# Substitutions in a minibinder against a gammaproteobacterial acyltransferase

The target is an acyltransferase from Gammaproteobacteria: MGFEVRHIFYKKTLKACGDNLRIHHGAYIVYPDVSIGNRCTIEENSIISLCDIGDDVIVAANVSIMSGGNQHETDNLNVKFHDSNLPLKRVKLGRNIWIGTHSVIMADLADGCILGAGAVLTKDATEINAIYAGVPAKLIRKRGA

The starting binder: NDAERLRELYRDMSPEVRRAVLIFMRHFGVNPADYGLNAADVDIDPEDPRFNFVAFQRALFSLPDDDFDFLLRLAQ

Computed backbone of the complex, before any changes:
Amino acid sequence: MGFEVRHIFYKKTLKACGDNLRIHHGAYIVYPDVSIGNRCTIEENSIISLCDIGDDVIVAANVSIMSGGNQHETDNLNVKFHDSNLPLKRVKLGRNIWIGTHSVIMADLADGCILGAGAVLTKDATEINAIYAGVPAKLIRKRGA
Amino acid sequence: NDAERLRELYRDMSPEVRRAVLIFMRHFGVNPADYGLNAADVDIDPEDPRFNFVAFQRALFSLPDDDFDFLLRLAQ
């Protein structure tokens, strides 16, 4: 019941929203310029910034999908952080992904991947069907092996 | 009567929720004036860079499910 109303809302407001979205209470999408595929779940209190999400993605609770990690100037010491706003970077998540609770995503994650709970992904994870974990996240192993 | 129901709900809403309802109606092509609502303060397009999508969805999601479902039906 609660999922249906939120799903209808996002189907009408997002750039693209597939069928069977289950978005839990307390989770929200920061920008309407977001694409989400079919059969996705976004669990409680997760924050979804500028991104494209493929089909069959599970975003566990308390995940932050950021629009890159470079939102303020870091190397020009003559510019205060409040005085800089750098362009957002779109994050791209493939299909059939499981993102563990309390993780932070600042870069792309390939098809079939698991991101371990509490992980911080700072660089593109390009190995398909793999497990990434840690801070910063690193390839742990291929799935199925 | 849908107009009477909407006006009663709107009267009891906070300013933030009222703003979100008017933006919702405009976004989905429902004219608030047809329901007797004053939309003079609502000139913000959801595609405007100044539009705060987070505040918008928080306000709408704060409504009881029956009230939000009613709004969605008006937009159909």
């Amino acid at each position: 019941m609660g999922f249906e109303v939120r799903h209808i809302f996002y189907k009408k407001t997002l750039k693209a929203c597939g069928d069977n979205l289950r978005i839990h209470h307390g989770a929200y999408i920061v920008y309407p310029d977001v694409s989400i595929g079919n059969r996705c779940t976004i669990e409680e209190n997760s924050i979804i910034s500028l991104c494209d999400i493929g089909d069959d993605v599970i975003v566990a609770a308390n995940v932050s999908i950021m629009s890159g990690g470079n939102q303020h100037e870091t190397d020009n010491l003559n510019v205060k952080f409040h005085d800089s706003n750098l362009p957002l970077k779109r994050v791209k998540l493939g299909r059939n992904i499981w993102i563990g609770t309390h993780s932070v995503i600042m870069a792309d994650l390939a098809d079939g991947c698991i991101l371990g709970a509490g992980a911080v992904l700072t660089k593109d994870a390009t190995e398909i069907n793999a497990i990434y974990a840690g801070v910063p996240a690193k390839l742990i192993r291929k799935r199925g092996a | 009567n849908d107009a009477e129901r909407l006006r009663e709900l709107y009267r009891d809403m906070s300013p933030e929720v009222r703003r979100a309802v008017l933006i919702f109606m405009r976004h989905f092509g429902v004219n608030p004036a047809d329901y007797g609502l004053n939309a003079a303060d609502v000139d913000i397009d959801p595609e405007d860079p100044r539009f705060n999508f987070v505040a918008f969805q928080r306000a709408l999601f704060s409504l009881p499910d029956d009230d939000f479902d009613f709004l969605l039906r008006l937009a159909q």

All structures and binding outcomes described here are computational predictions, not measurements.

1. Q57→R/F68→M is predicted to impair binding severely relative to the starting design, our first reference. There, binder Q57 in helix 3 lies against target F9, Y10 and Y28 and hydrogen-bonds to Y10 and the I29 backbone, while binder F68 in helix 4 covers target V5 and F9. The variant cannot be placed reliably, and the pair alone does not show which substitution is responsible.

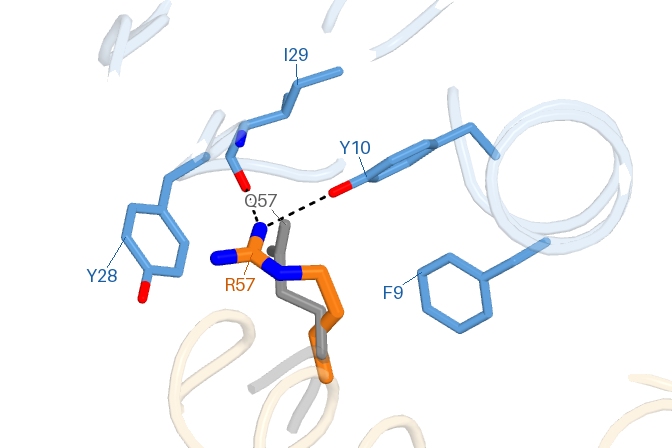
Q57→R beside target F9, Y10, Y28 and I29, with the old side chain gray, the new one orange and target residues blue. Only one of the repeated predictions is pictured each time, with dashes for its possible hydrogen bonds; only those that persist from model to model count as bonds in the text.

2. Q57→R alone also sharply impairs predicted binding. Again no dependable pose emerges, so arginine is enough to do the damage. Its long, charged side chain probably does not fit where the neutral amide sits between target rings and backbone.

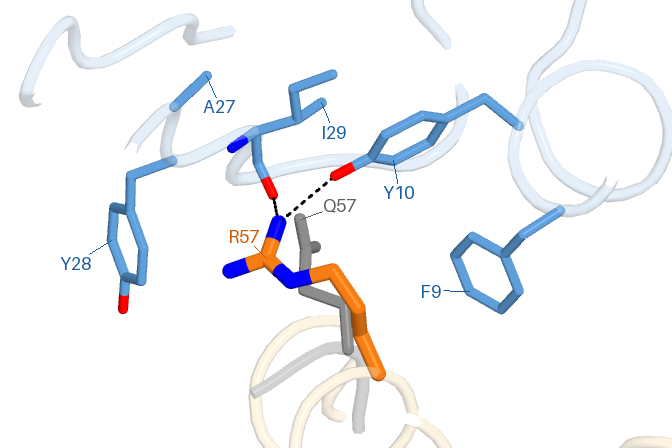
Q57→R with target F9, Y10, A27, Y28 and I29.

3. Q57→T/R58→K is predicted to improve binding greatly and becomes the reference. Binder T57 gives up both glutamine hydrogen bonds but stays against target F9, Y10 and Y28. Binder K58 rests on target Y28, which arginine only grazed, and binder F61 now reaches that ring too, while binder V54 loses target V30. Closer packing around the tyrosine may outweigh the lost bonds, though neither substitution can be credited separately.

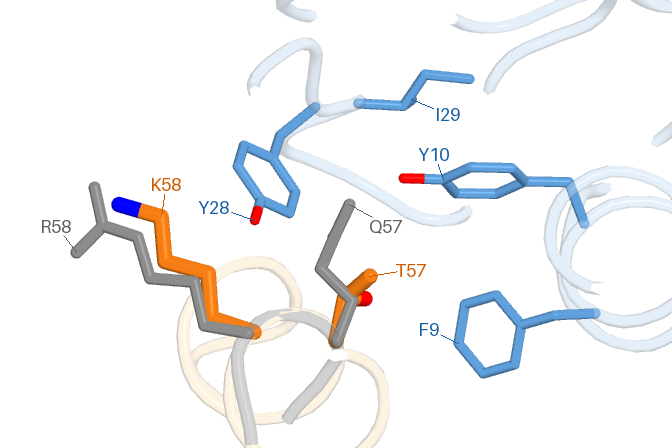
Q57→T/R58→K near target F9, Y10, Y28 and I29.

4. With L60→P/L72→E, modelled binding is badly impaired, and the binder's placement is uncertain. In the reference, binder L60 touches target F9, and binder L72 lies across target V5, I8, F9 and K12. Proline could distort helix 3, and glutamate would bring a charge onto a largely nonpolar patch; either might explain the loss.

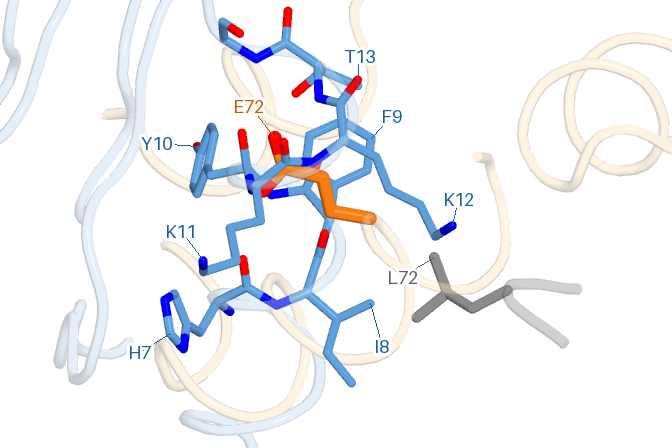
L72→E, with the variant laid onto the earlier design's pose, beside target residues H7 through L14.

5. F61→V is expected to impair binding heavily. The binder's phenylalanine spans target R6, F9, Y10 and Y28, and without it no convincing complex forms. Valine is still hydrophobic, but presumably too short to bridge those side chains.

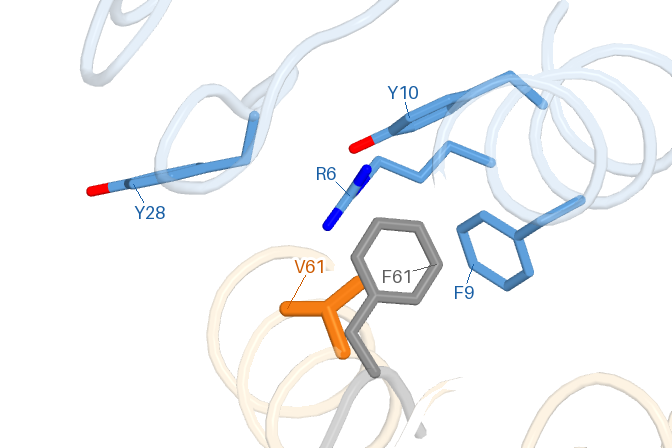
F61→V among target R6, F9, Y10 and Y28.

6. F53→N brings a large drop in predicted binding. Binder F53, in helix 3, sits between the target helix at F9, Y10 and T13 and the loop from I29 to P32, also touching L14. Asparagine keeps only target V30, and binder V54 regaining that same residue does not compensate. A small polar amide seems unable to fill this mostly hydrophobic pocket.

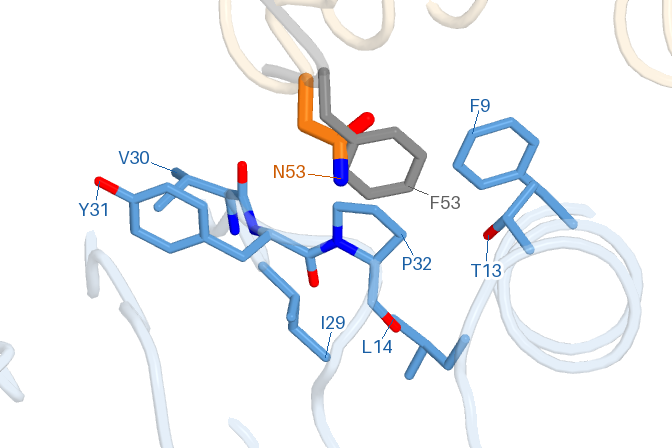
F53→N with target F9, T13, L14 and I29 through P32.

7. F61→P/F68→L is predicted to impair binding greatly, leaving no trustworthy pose. The binder loses two rings that meet target F9, one also reaching R6, Y10 and Y28, the other V5. Proline may disturb helix 3 as well. Given how sensitive binder position 61 is, this says little about leucine at 68.

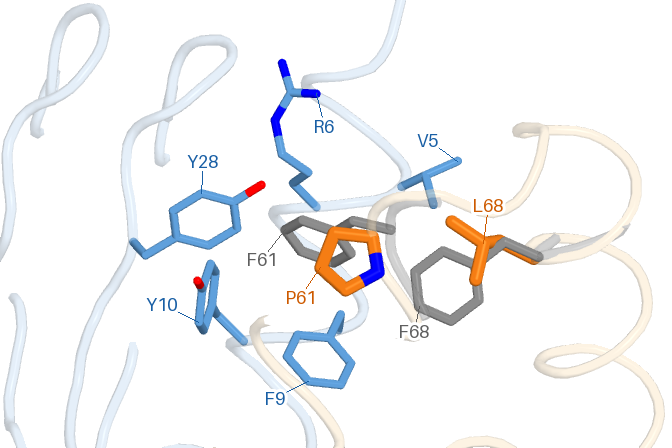
F61→P/F68→L, laid onto the earlier design's pose, with target V5, R6, F9, Y10 and Y28.

8. D69→L/A75→V improves predicted binding, and both substitutions enter the reference. Binder D69 had no stable partner, whereas leucine meets target V5; position 75 just brushes target K12 before and after. Elsewhere, binder F24, V54 and F61 pick up target F9, V30 and M1, respectively, while binder F53 loses target I29 and binder L72 loses target V5. Extending the nonpolar face of helix 4 is a plausible explanation, but the two substitutions are not tested apart.

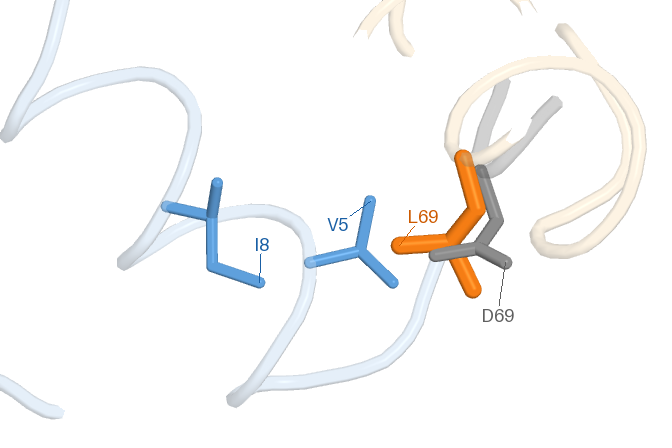
D69→L next to target V5 and I8.

9. K58→I/F61→H is predicted to impair binding. Binder I58 keeps the contact with target Y28. Binder H61 retains target M1, R6, F9 and Y10 but no longer reaches Y28. Binder F24 also loses target F9, while binder F53 regains target I29. The smaller, more polar histidine ring may be only a partial stand-in for phenylalanine, although isoleucine could contribute to the loss.

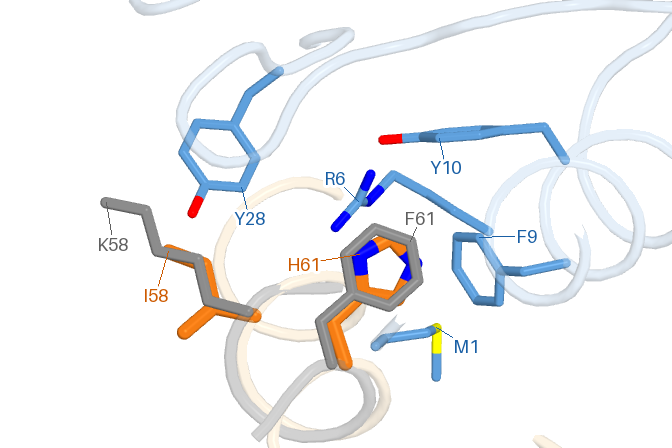
K58→I/F61→H with target M1, R6, F9, Y10 and Y28.

10. For K58→L/L60→F, the prediction is a severe impairment of binding. Both positions keep their target partners, Y28 and F9 respectively, and the losses appear elsewhere: binder F24 leaves target F9, binder T57 leaves target Y28, and binder D65 loses its hydrogen bond to the target G2 backbone. Perhaps the bulkier ring at 60 nudges the surfaces apart, but its effect is not isolated.

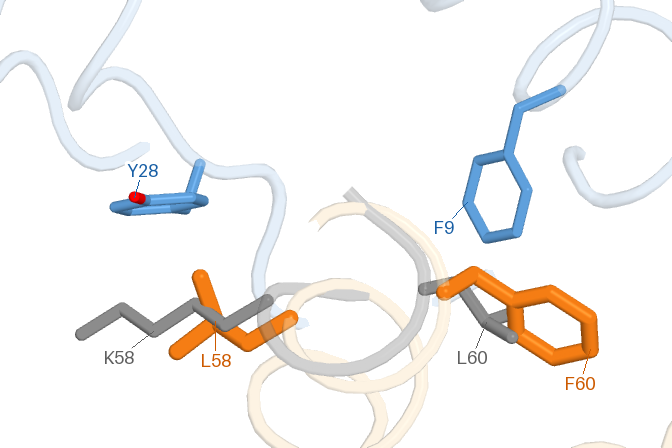
K58→L/L60→F beside target F9 and Y28.

11. F53→A/L60→I strongly impairs computed binding. In the reference, binder F53 contacts target F9, Y10, T13, V30, Y31 and P32, whereas alanine scarcely reaches V30. Binder I60 still meets target F9, as leucine did. The emptied pocket is the likelier cause, in line with the asparagine variant.

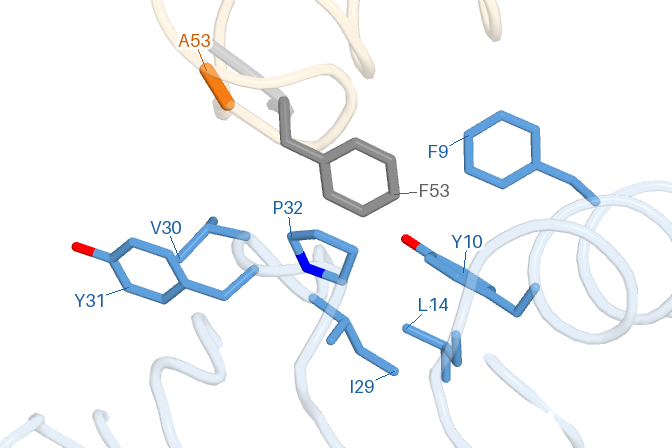
F53→A with target F9, Y10, L14 and I29 through P32.

12. F28→H leaves predicted binding essentially unchanged, and the reference keeps phenylalanine. Binder F28, in helix 2, leans on target K12 and T13. Histidine stays against K12 and hydrogen-bonds to its backbone but gives up T13, apparently an even trade of packing for a polar interaction.

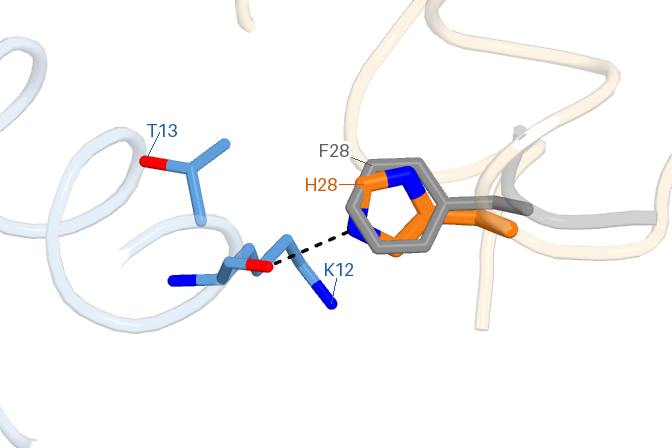
F28→H alongside target K12 and T13.

13. F53→I/L63→F is expected to impair binding drastically. Binder I53 makes only a glancing contact with target V30, in place of the ring's broad fit between helix and loop. Binder loop position 63 hardly meets target M1 with either side chain. Binder V54 and F56 also lose target Y28 and F9, respectively. Hydrophobicity alone seems insufficient at 53, though the second substitution may share the blame.

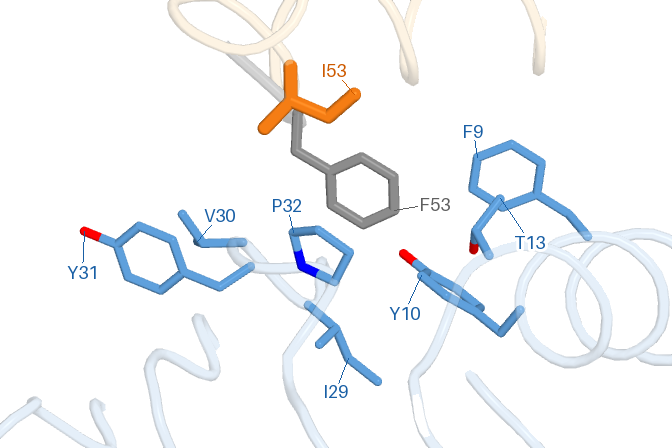
F53→I with target F9, Y10, T13 and I29 through P32.

14. F61→V, now made in the reference carrying L69 and V75, again greatly impairs predicted binding. This time the complex can be read: valine holds on to target M1 but loses R6, F9, Y10 and Y28. That supports the idea that this position needs the reach and flat face of a ring.

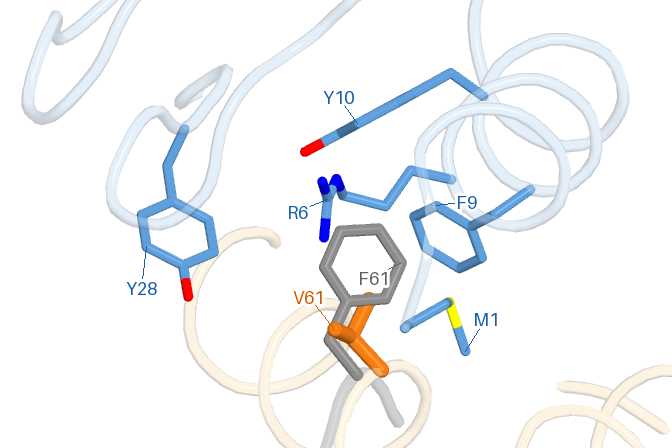
F61→V among target M1, R6, F9, Y10 and Y28.

15. P46→I is predicted to improve binding and is carried into the reference. The proline, in a binder loop, has no consistent target contact; isoleucine lightly touches target T13 and P32, while binder F53 loses target Y10. These small changes do not readily explain the gain, and an altered loop conformation is only a possibility.

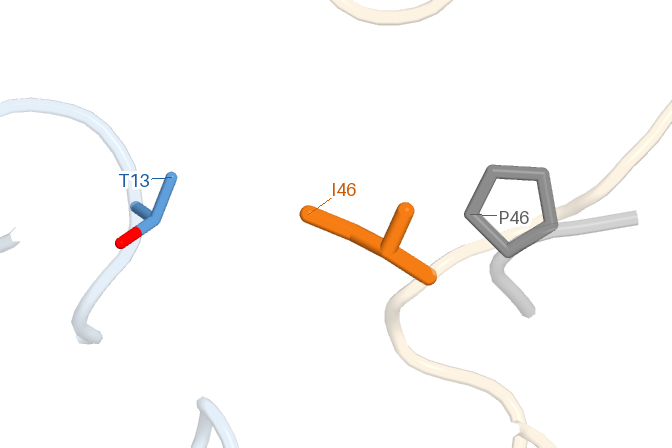
P46→I near target T13.

16. With I46→N/T57→I, binding is predicted to suffer greatly. Binder N46 loses the light contacts with target T13 and P32, while binder I57 keeps threonine's partners, target F9 and Y28. Binder F61 gains target Y28 as binder V54 loses it, and binder V75 comes away from target K12. Crowding at 57, a more polar loop, or both could be responsible.

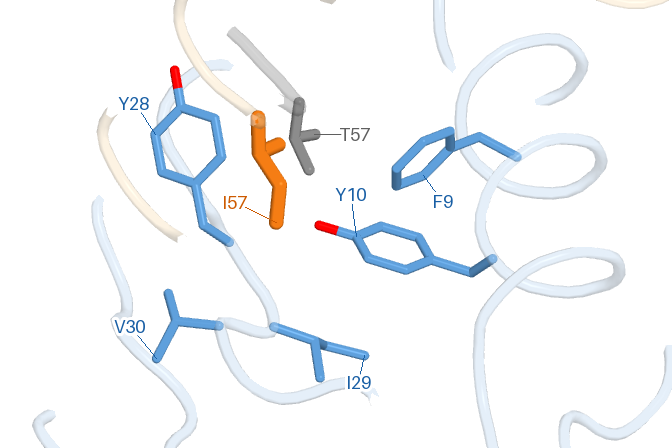
T57→I with target F9, Y10, Y28, I29 and V30.

The best design is variant 15, which carries P46→I/Q57→T/R58→K/D69→L/A75→V and is predicted to bind far better than the starting design: NDAERLRELYRDMSPEVRRAVLIFMRHFGVNPADYGLNAADVDIDIEDPRFNFVAFTKALFSLPDDDFLFLLRLVQ

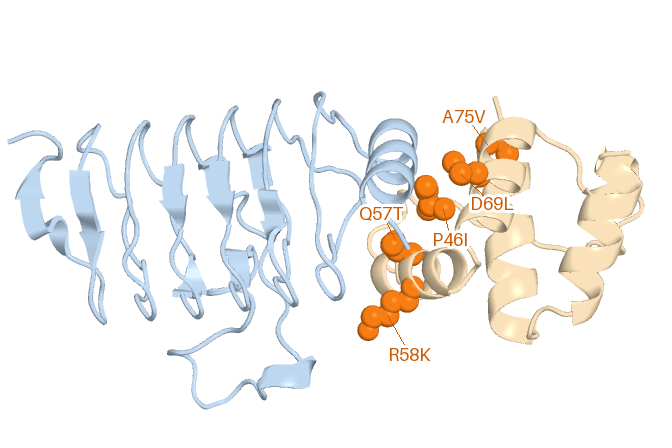
The whole final complex, with the target pale blue, the binder pale orange and side chains that differ from the start as orange spheres.

The predictions favor a largely hydrophobic binder face wrapped around target F9, with helix 3 bridging the target's helix and its Y28–P32 loop. The clearest requirements are phenylalanines at binder positions 53 and 61. The first fills the pocket formed by target F9, T13 and V30–P32, and the second covers target M1, R6, F9 and Y10. Between them, the binder's compact T57 and long K58 are favored as a pair against target Y28.

On helix 4, binder F68, L69, L72 and V75 lay nonpolar side chains along target V5, I8, F9 and K12, and binder D65 hydrogen-bonds to the target G2 backbone. Binder loop position 46 does better with isoleucine than proline, while position 28 accepts phenylalanine or histidine.

The predictions argue most directly against smaller side chains at binder 53 and 61, even hydrophobic ones, and against arginine at 57. Replacing binder L60 or putting a charge at 72 also looks risky, though that evidence comes only from paired substitutions.